Scientist: The target is ubiquinone biosynthesis O-methyltransferase from Alphaproteobacteria: MPNKDNVNKNEIKKFSDLAEEWWNESGKFKPLHDINPIRIKYIKENLINYFNIKNTTSKPLANLKILDIGCGGGLLSVPMARLGADITGIDPSEKNIKIAKQYIKENNIKVDYQCTSTTKLIKTYSNKFDIVLNMEVVEHVDNLEDFLFECSKLVKKNGIIFISTMNKTLKSLIQAKFAAEYILRWLPIGTHDWNKFVKPEELIRIMDNNDFKILDIKGMSYNLIKKEWFLSDKLDVNYLVCFIK

The starting nanobody, numbered sequentially along its chain: QVQLQESGGGLVQAGGSLRLSCAASGNILFINRMGWYRQAPGKERELVASILGIVKTDYADSVKGRFTISRDNAKNTVYLQMNSLKPEDTAVYYCAAKQFEIDPDTYRVTLGTFYWGQGTQVTVSS

The predicted pose of the binder on its target:
Amino acid sequence: MPNKDNVNKNEIKKFSDLAEEWWNESGKFKPLHDINPIRIKYIKENLINYFNIKNTTSKPLANLKILDIGCGGGLLSVPMARLGADITGIDPSEKNIKIAKQYIKENNIKVDYQCTSTTKLIKTYSNKFDIVLNMEVVEHVDNLEDFLFECSKLVKKNGIIFISTMNKTLKSLIQAKFAAEYILRWLPIGTHDWNKFVKPEELIRIMDNNDFKILDIKGMSYNLIKKEWFLSDKLDVNYLVCFIK
Amino acid sequence: QVQLQESGGGLVQAGGSLRLSCAASGNILFINRMGWYRQAPGKERELVASILGIVKTDYADSVKGRFTISRDNAKNTVYLQMNSLKPEDTAVYYCAAKQFEIDPDTYRVTLGTFYWGQGTQVTVSS
Repeated sequence: MPNKDNVNKNEIKKFSDLAEEWWNESGKFKPLHDINPIRIKYIKENLINYFNIKNTTSKPLANLKILDIGCGGGLLSVPMARLGADITGIDPSEKNIKIAKQYIKENNIKVDYQCTSTTKLIKTYSNKFDIVLNMEVVEHVDNLEDFLFECSKLVKKNGIIFISTMNKTLKSLIQAKFAAEYILRWLPIGTHDWNKFVKPEELIRIMDNNDFKILDIKGMSYNLIKKEWFLSDKLDVNYLVCFIK
Repeated sequence: QVQLQESGGGLVQAGGSLRLSCAASGNILFINRMGWYRQAPGKERELVASILGIVKTDYADSVKGRFTISRDNAKNTVYLQMNSLKPEDTAVYYCAAKQFEIDPDTYRVTLGTFYWGQGTQVTVSS
């Protein structure tokens, strides 16, 4: 009979191989790796400024509790943990969570990953987080207002929520095919629906109704000469926004 | 379209303290900077203290260590705690704010002009 150790070894190797593929900067997930540095920069700089953190330590986010909604394989959760944050990552995909857990086990990183939803999480985690990351998620939810209300219940008073998403413009419609191929692969059988893209003025209105004030907003633009992404004042395709409760 | 309402000015003896408040209201999309300026008779308006973005503070050299600016983001309100007041601090104190604007056609973010309050008199007697 096959040894239980052999079956366990095959399962471990399966998710180890998937974690290696996910974290290969030149592989299938290259588009996510390409934008990740500017997303990390945006989050880090705003948190340092807001909490008046002295940026003289390798762990500037120590003592901050962060929730990463739609964490996927952990491309944002892991950097936040390395910066010292107490990070919880949630994703509805059991496969993504297993991949993320395997990676942190192999690399000795502490992240609390859960296969769950915001609807379930608010039952036990009301007002528990200093920061909520809602990166590339809002365009894929069925009811935007209900989802953002749930997110608002997870954030402490004077806490921060970061949201990034596509803008609803003609330019973003043209680029949606590109984004679906490179950036938004965590959604089930995910077709991009441009009609679900959210204009920044609509997002700001909804968040204001949840008692959040906008603190900063930027776009992500691509420099064709330098072949790199950068933060810009153009929101015509996409935007990153920082809200305070 | 943004209105700034100051309060807390008045007459105080040297060495005393005052706390100024400024509340922003109206069509507020996104306030980038709030702060306090002052203008003594015959002088130009000068920066006293400001908060840029989330928490970045900036102070005039003449008030460092004596004045503290703080912000209540939920109320869009900024405060100036003025301690160890000197006769040289006598001025009209103005609240100022700048907000970002989003062009509805191009979606370019721009930094708007300053909005100013009406001012509140602070008089420090010797």

Colleague: All structures and effects here come from computational prediction, and none has been confirmed by experiment.

Scientist: What does L29M/Y107I do to the nanobody?

Colleague: Leu29 in CDR1 grazes the target's Ile204 and Ile214. Tyr107 in CDR3 rests against target residues Asn167, Thr169, Pro200, Glu201, Leu235 and Asp236, hydrogen-bonds to Lys199 and Glu201, and pairs backbones with Leu235. Predicted affinity is lower, and the mutant has no reliable pose. Either substitution could be responsible.

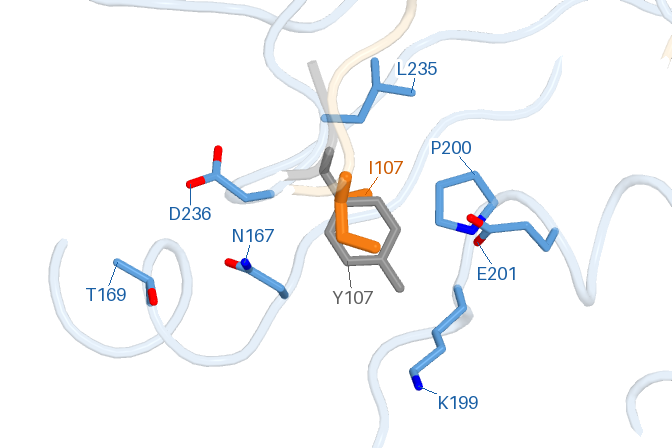
Y107I, with the old side chain gray, the new one orange and target residues, including Lys199, Glu201 and Leu235, blue. Each close-up shows one of several predicted models, with close polar atoms joined by dashes; the discussion ignores those that don't recur across predictions.

Scientist: And Y107L alone?

Colleague: It replaces that same well-connected tyrosine, and predicted affinity falls, with no dependable placement on the target. Leucine is hydrophobic, but probably cannot cover the surface that a flat ring does.

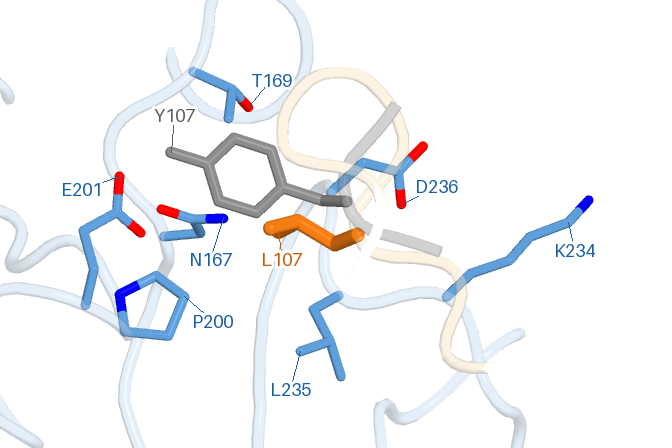
Y107L laid onto the parent's pose, near the target's Thr169, Pro200 and Leu235.

Scientist: What about V109Y, also in CDR3?

Colleague: Val109 touches the target's Ile217, Asp233 and Leu235, and shares a backbone hydrogen bond with Asp233. The mutant has lower predicted affinity and an uncertain pose. A bulky ring may not fit where the two backbones run so close.

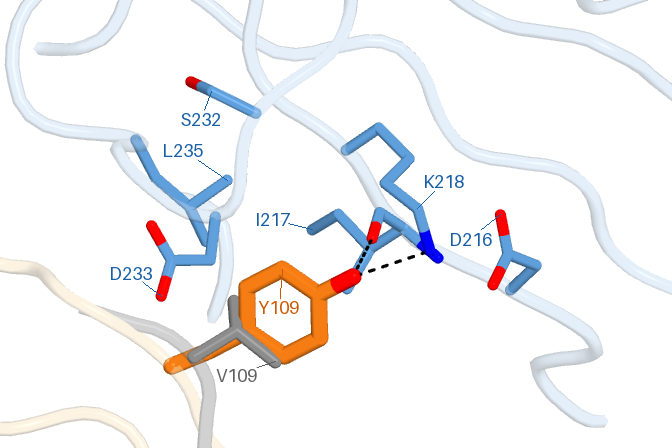
V109Y beside the target's Ile217, Asp233 and Leu235.

Scientist: How does G53Y/I102W fare?

Colleague: Gly53 in CDR2 makes no lasting contact, while Ile102 in CDR3 leans on the target's Leu235. Predicted affinity drops, and no trustworthy complex emerges. Either large ring might crowd the interface, or losing glycine might strain CDR2.

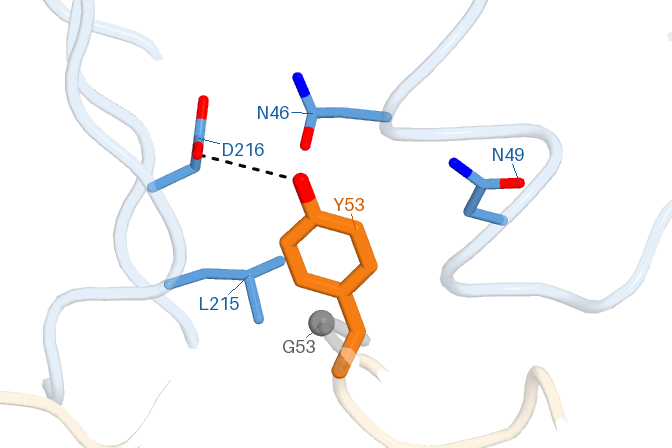
G53Y with the target's Asn46, Asn49, Leu215 and Asp216.

Scientist: What happens with Y107D?

Colleague: The tyrosine it replaces reaches both the target's Lys199 and its acidic Glu201 and Asp236. The result is lower predicted affinity, without a settled pose. Aspartate gives up the ring and probably meets repulsion from those acids.

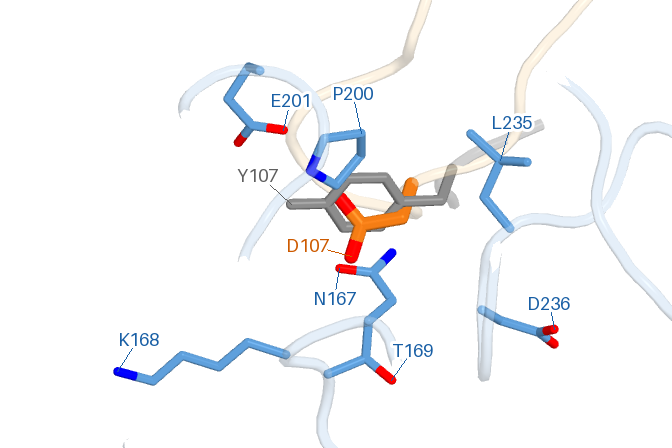
Y107D among the target's Asn167, Glu201 and Asp236.

Scientist: And the combination L52K/V55A/Y107L?

Colleague: In CDR2, Leu52 has no consistent contact and Val55 lies against the target's Tyr50; Tyr107 holds its site around Pro200 and Leu235. Predicted affinity is lower, and the pose is unresolved. Y107L does that alone, so we learn little about the CDR2 substitutions.

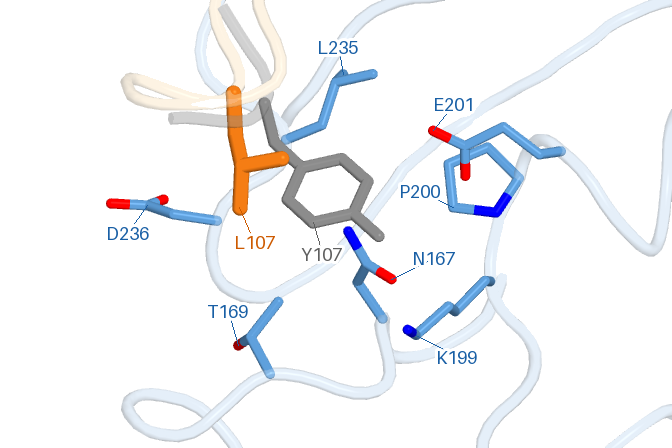
Y107L near the target's Lys199, Pro200 and Leu235.

Scientist: How about Y107E?

Colleague: This exchanges the tyrosine that bonds to the target's Lys199 and Glu201 for an acid longer than aspartate. Predicted affinity goes down, with no convincing pose. Any attraction to Lys199 apparently fails to offset the missing ring and neighboring negative charges.

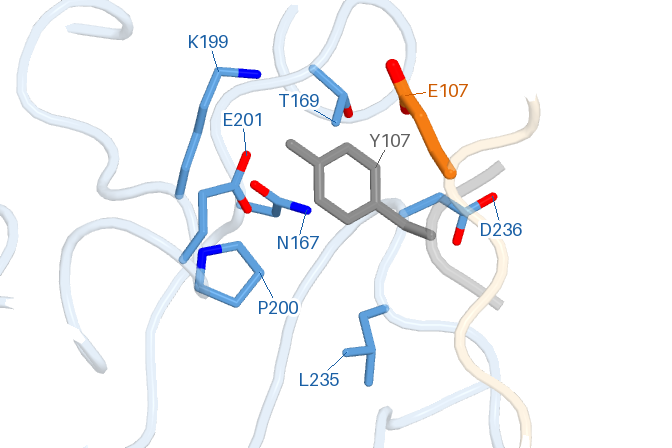
Y107E laid onto the parent's pose, beside the target's Lys199, Glu201 and Asp236.

Scientist: And Y107M?

Colleague: A flexible, uncharged chain replaces the ring lying against the target's Thr169, Pro200 and Leu235. This mutant comes out lower in predicted affinity and cannot be placed reliably. Hydrophobicity alone seems insufficient here, which points to shape.

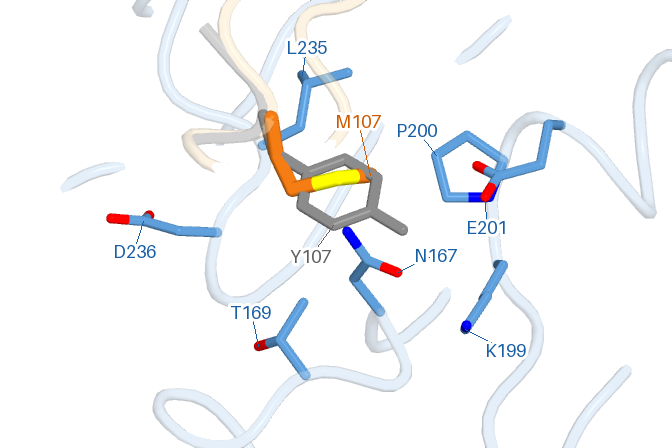
Y107M with the target's Thr169, Pro200 and Leu235.

Scientist: What does I54T do?

Colleague: Ile54 in CDR2 only brushes the target's Tyr50. Predicted affinity is much higher, and this mutant becomes the parent. Thr54 hydrogen-bonds to the target's Asn158, so a small polar side chain seems to suit this spot. Other contacts shift too: the binder's Leu29 now meets Arg205 and Asp208, its Lys56 meets Tyr50, and its Phe30 leaves Ile214. The gain may partly reflect that resettling.

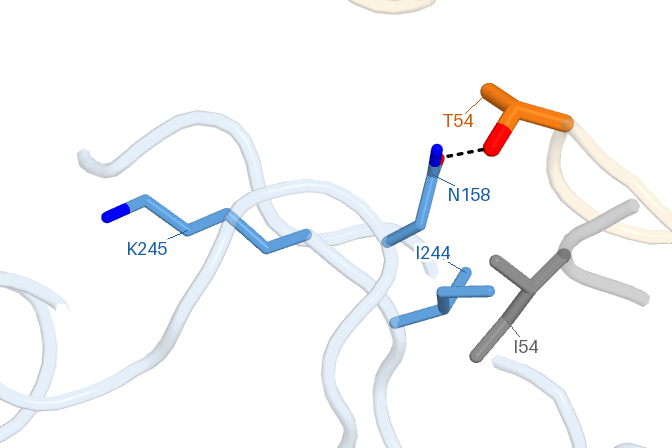
I54T, with the old binder laid onto the new pose, near the target's Asn158, Ile244 and Lys245.

Scientist: On that parent, what about F30M/Y107D/V109N?

Colleague: Phe30 in CDR1 touches the target's Ile204. Tyr107 fills its usual site, bonding to Lys199, and Val109 sits against Asp233 and Leu235. Predicted affinity is far lower. Met30 still touches Ile204, and Asn109 gains a hydrogen bond to the backbone of Ile217. Asp107 keeps only its Asp236 contact and the backbone bond to Leu235. That loss is a likely contributor, given Y107D alone, though the other substitutions may matter.

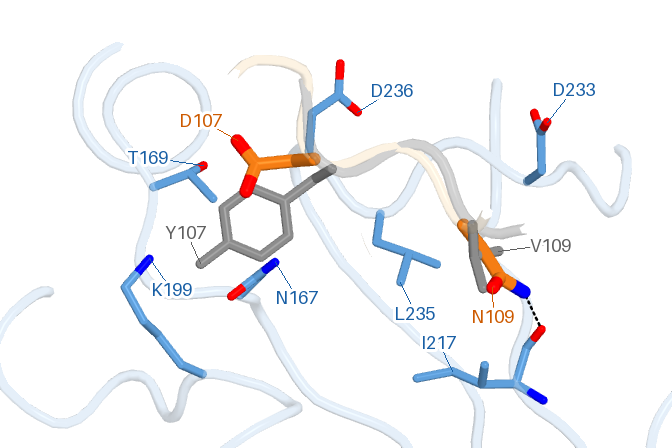
Y107D and V109N with the target's Ile217, Asp233, Leu235 and Asp236.

Scientist: How does L29A/Y107F compare?

Colleague: Leu29 rests on the target's Arg205 and Asp208, while Tyr107 supplies its ring contacts and the Lys199 hydrogen bond. Predicted affinity rises, giving a new parent. Ala29 keeps both of its neighbors. Phe107 retains Thr169, Leu235, Asp236 and the backbone bond, but loses Asn167, Pro200 and Lys199; the binder's Ile102 picks up Glu201. The contacts don't readily explain the gain, and neither substitution can claim it alone, but the hydroxyl appears dispensable.

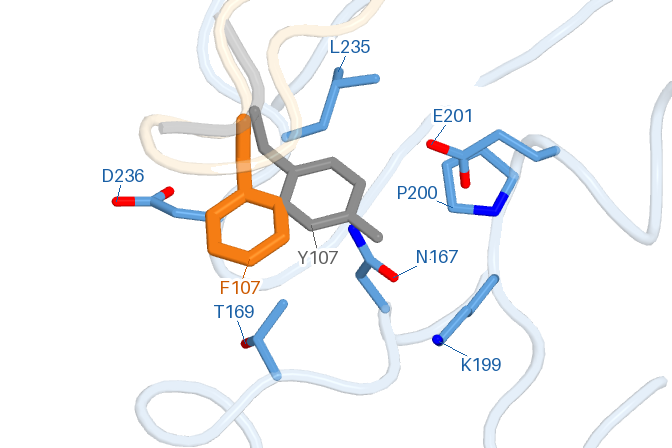
Y107F among the target's Thr169, Lys199, Leu235 and Asp236.

Scientist: What about I102K?

Colleague: Ile102 now nestles against the target's Pro200, Glu201 and Leu235. Lysine brings a steep fall in predicted affinity and leaves no credible pose. Although Glu201 offers an opposite charge, the proline and leucine probably favor a compact nonpolar partner.

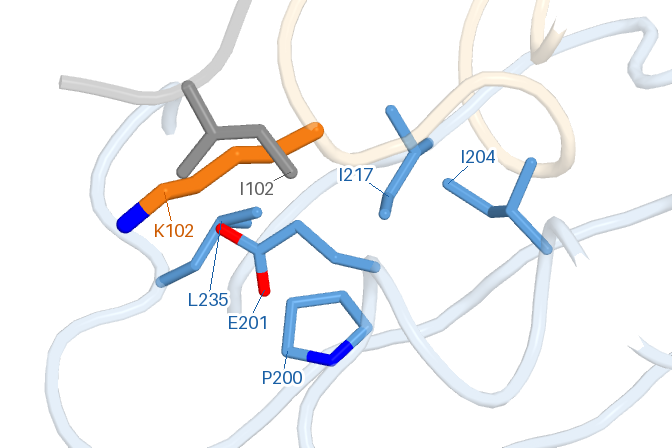
I102K laid onto the parent's pose, near the target's Pro200, Glu201 and Leu235.

Scientist: And V55F/I102E/F107H?

Colleague: Val55 touches the target's Tyr50 and Asn158, Ile102 sits by Pro200, Glu201 and Leu235, and Phe107 contacts Thr169, Leu235 and Asp236. Predicted affinity is much lower, with the binding geometry undetermined. Glu102 could be repelled by Glu201, but the bulkier Phe55 or smaller, more polar His107 might also contribute.

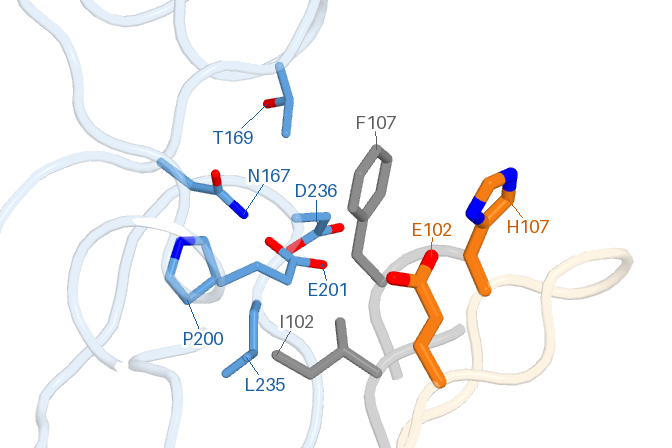
F107H and I102E laid onto the parent's pose, with the target's Pro200, Glu201, Leu235 and Asp236.

Scientist: What comes of I28S/V55I/F107Y?

Colleague: Ile28 in CDR1 has no persistent contact, Val55 lies against the target's Tyr50 and Asn158, and Phe107 against Thr169, Leu235 and Asp236. Predicted affinity is higher, so these substitutions are kept. Ser28 also makes no stable contact. Ile55 adds the target's Phe51 and a backbone hydrogen bond to Tyr50. Tyr107 recovers Asn167, Pro200, Glu201 and the Lys199 bond, and the framework's Arg71 now touches the target's Lys213, despite their like charges. Fuller packing at positions 55 and 107 plausibly helps, though the shares cannot be separated.

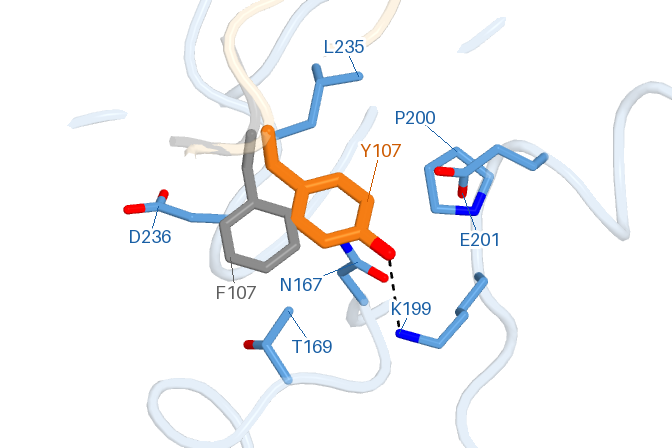
F107Y with the target's Asn167, Lys199, Pro200 and Glu201.

Scientist: Which design is best overall?

Colleague: That last mutant, which carries I28S/L29A/I54T/V55I relative to the start. Its predicted affinity is far higher than the starting nanobody's, and its interface is modelled with confidence: QVQLQESGGGLVQAGGSLRLSCAASGNSAFINRMGWYRQAPGKERELVASILGTIKTDYADSVKGRFTISRDNAKNTVYLQMNSLKPEDTAVYYCAAKQFEIDPDTYRVTLGTFYWGQGTQVTVSS

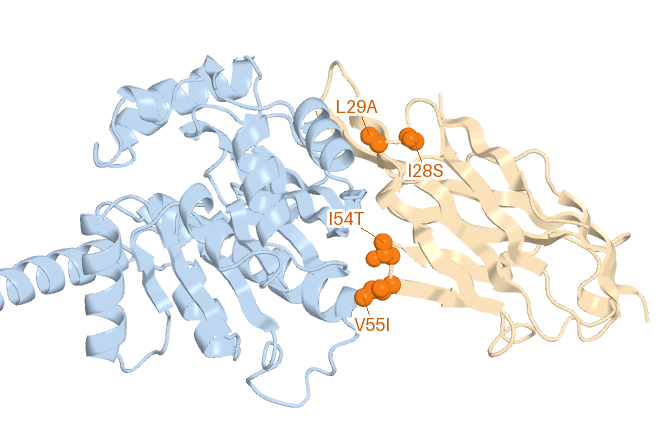
The final complex, with the target pale blue, the binder pale orange and side chains that differ from the start as orange spheres.

Scientist: So what does this target want from a binder?

Colleague: In CDR3, the predictions favor tyrosine or phenylalanine at 107, against the target's Thr169, Leu235 and Asp236, and compact hydrophobic residues at 102 and 109 beside Leu235. Backbone hydrogen bonds join 107 to Leu235 and 109 to Asp233. The binder's Phe100 also covers Ile214 through Ile217, and its Arg108 forms a salt bridge with Asp233, though neither is varied here.

In CDR2, they favor threonine at 54, bonding to the target's Asn158, and a branched aliphatic residue at 55 against Tyr50. In CDR1, alanine suffices at 29. They disfavor aliphatic or acidic side chains at 107, tyrosine at 109, and lysine, perhaps any charge, at 102.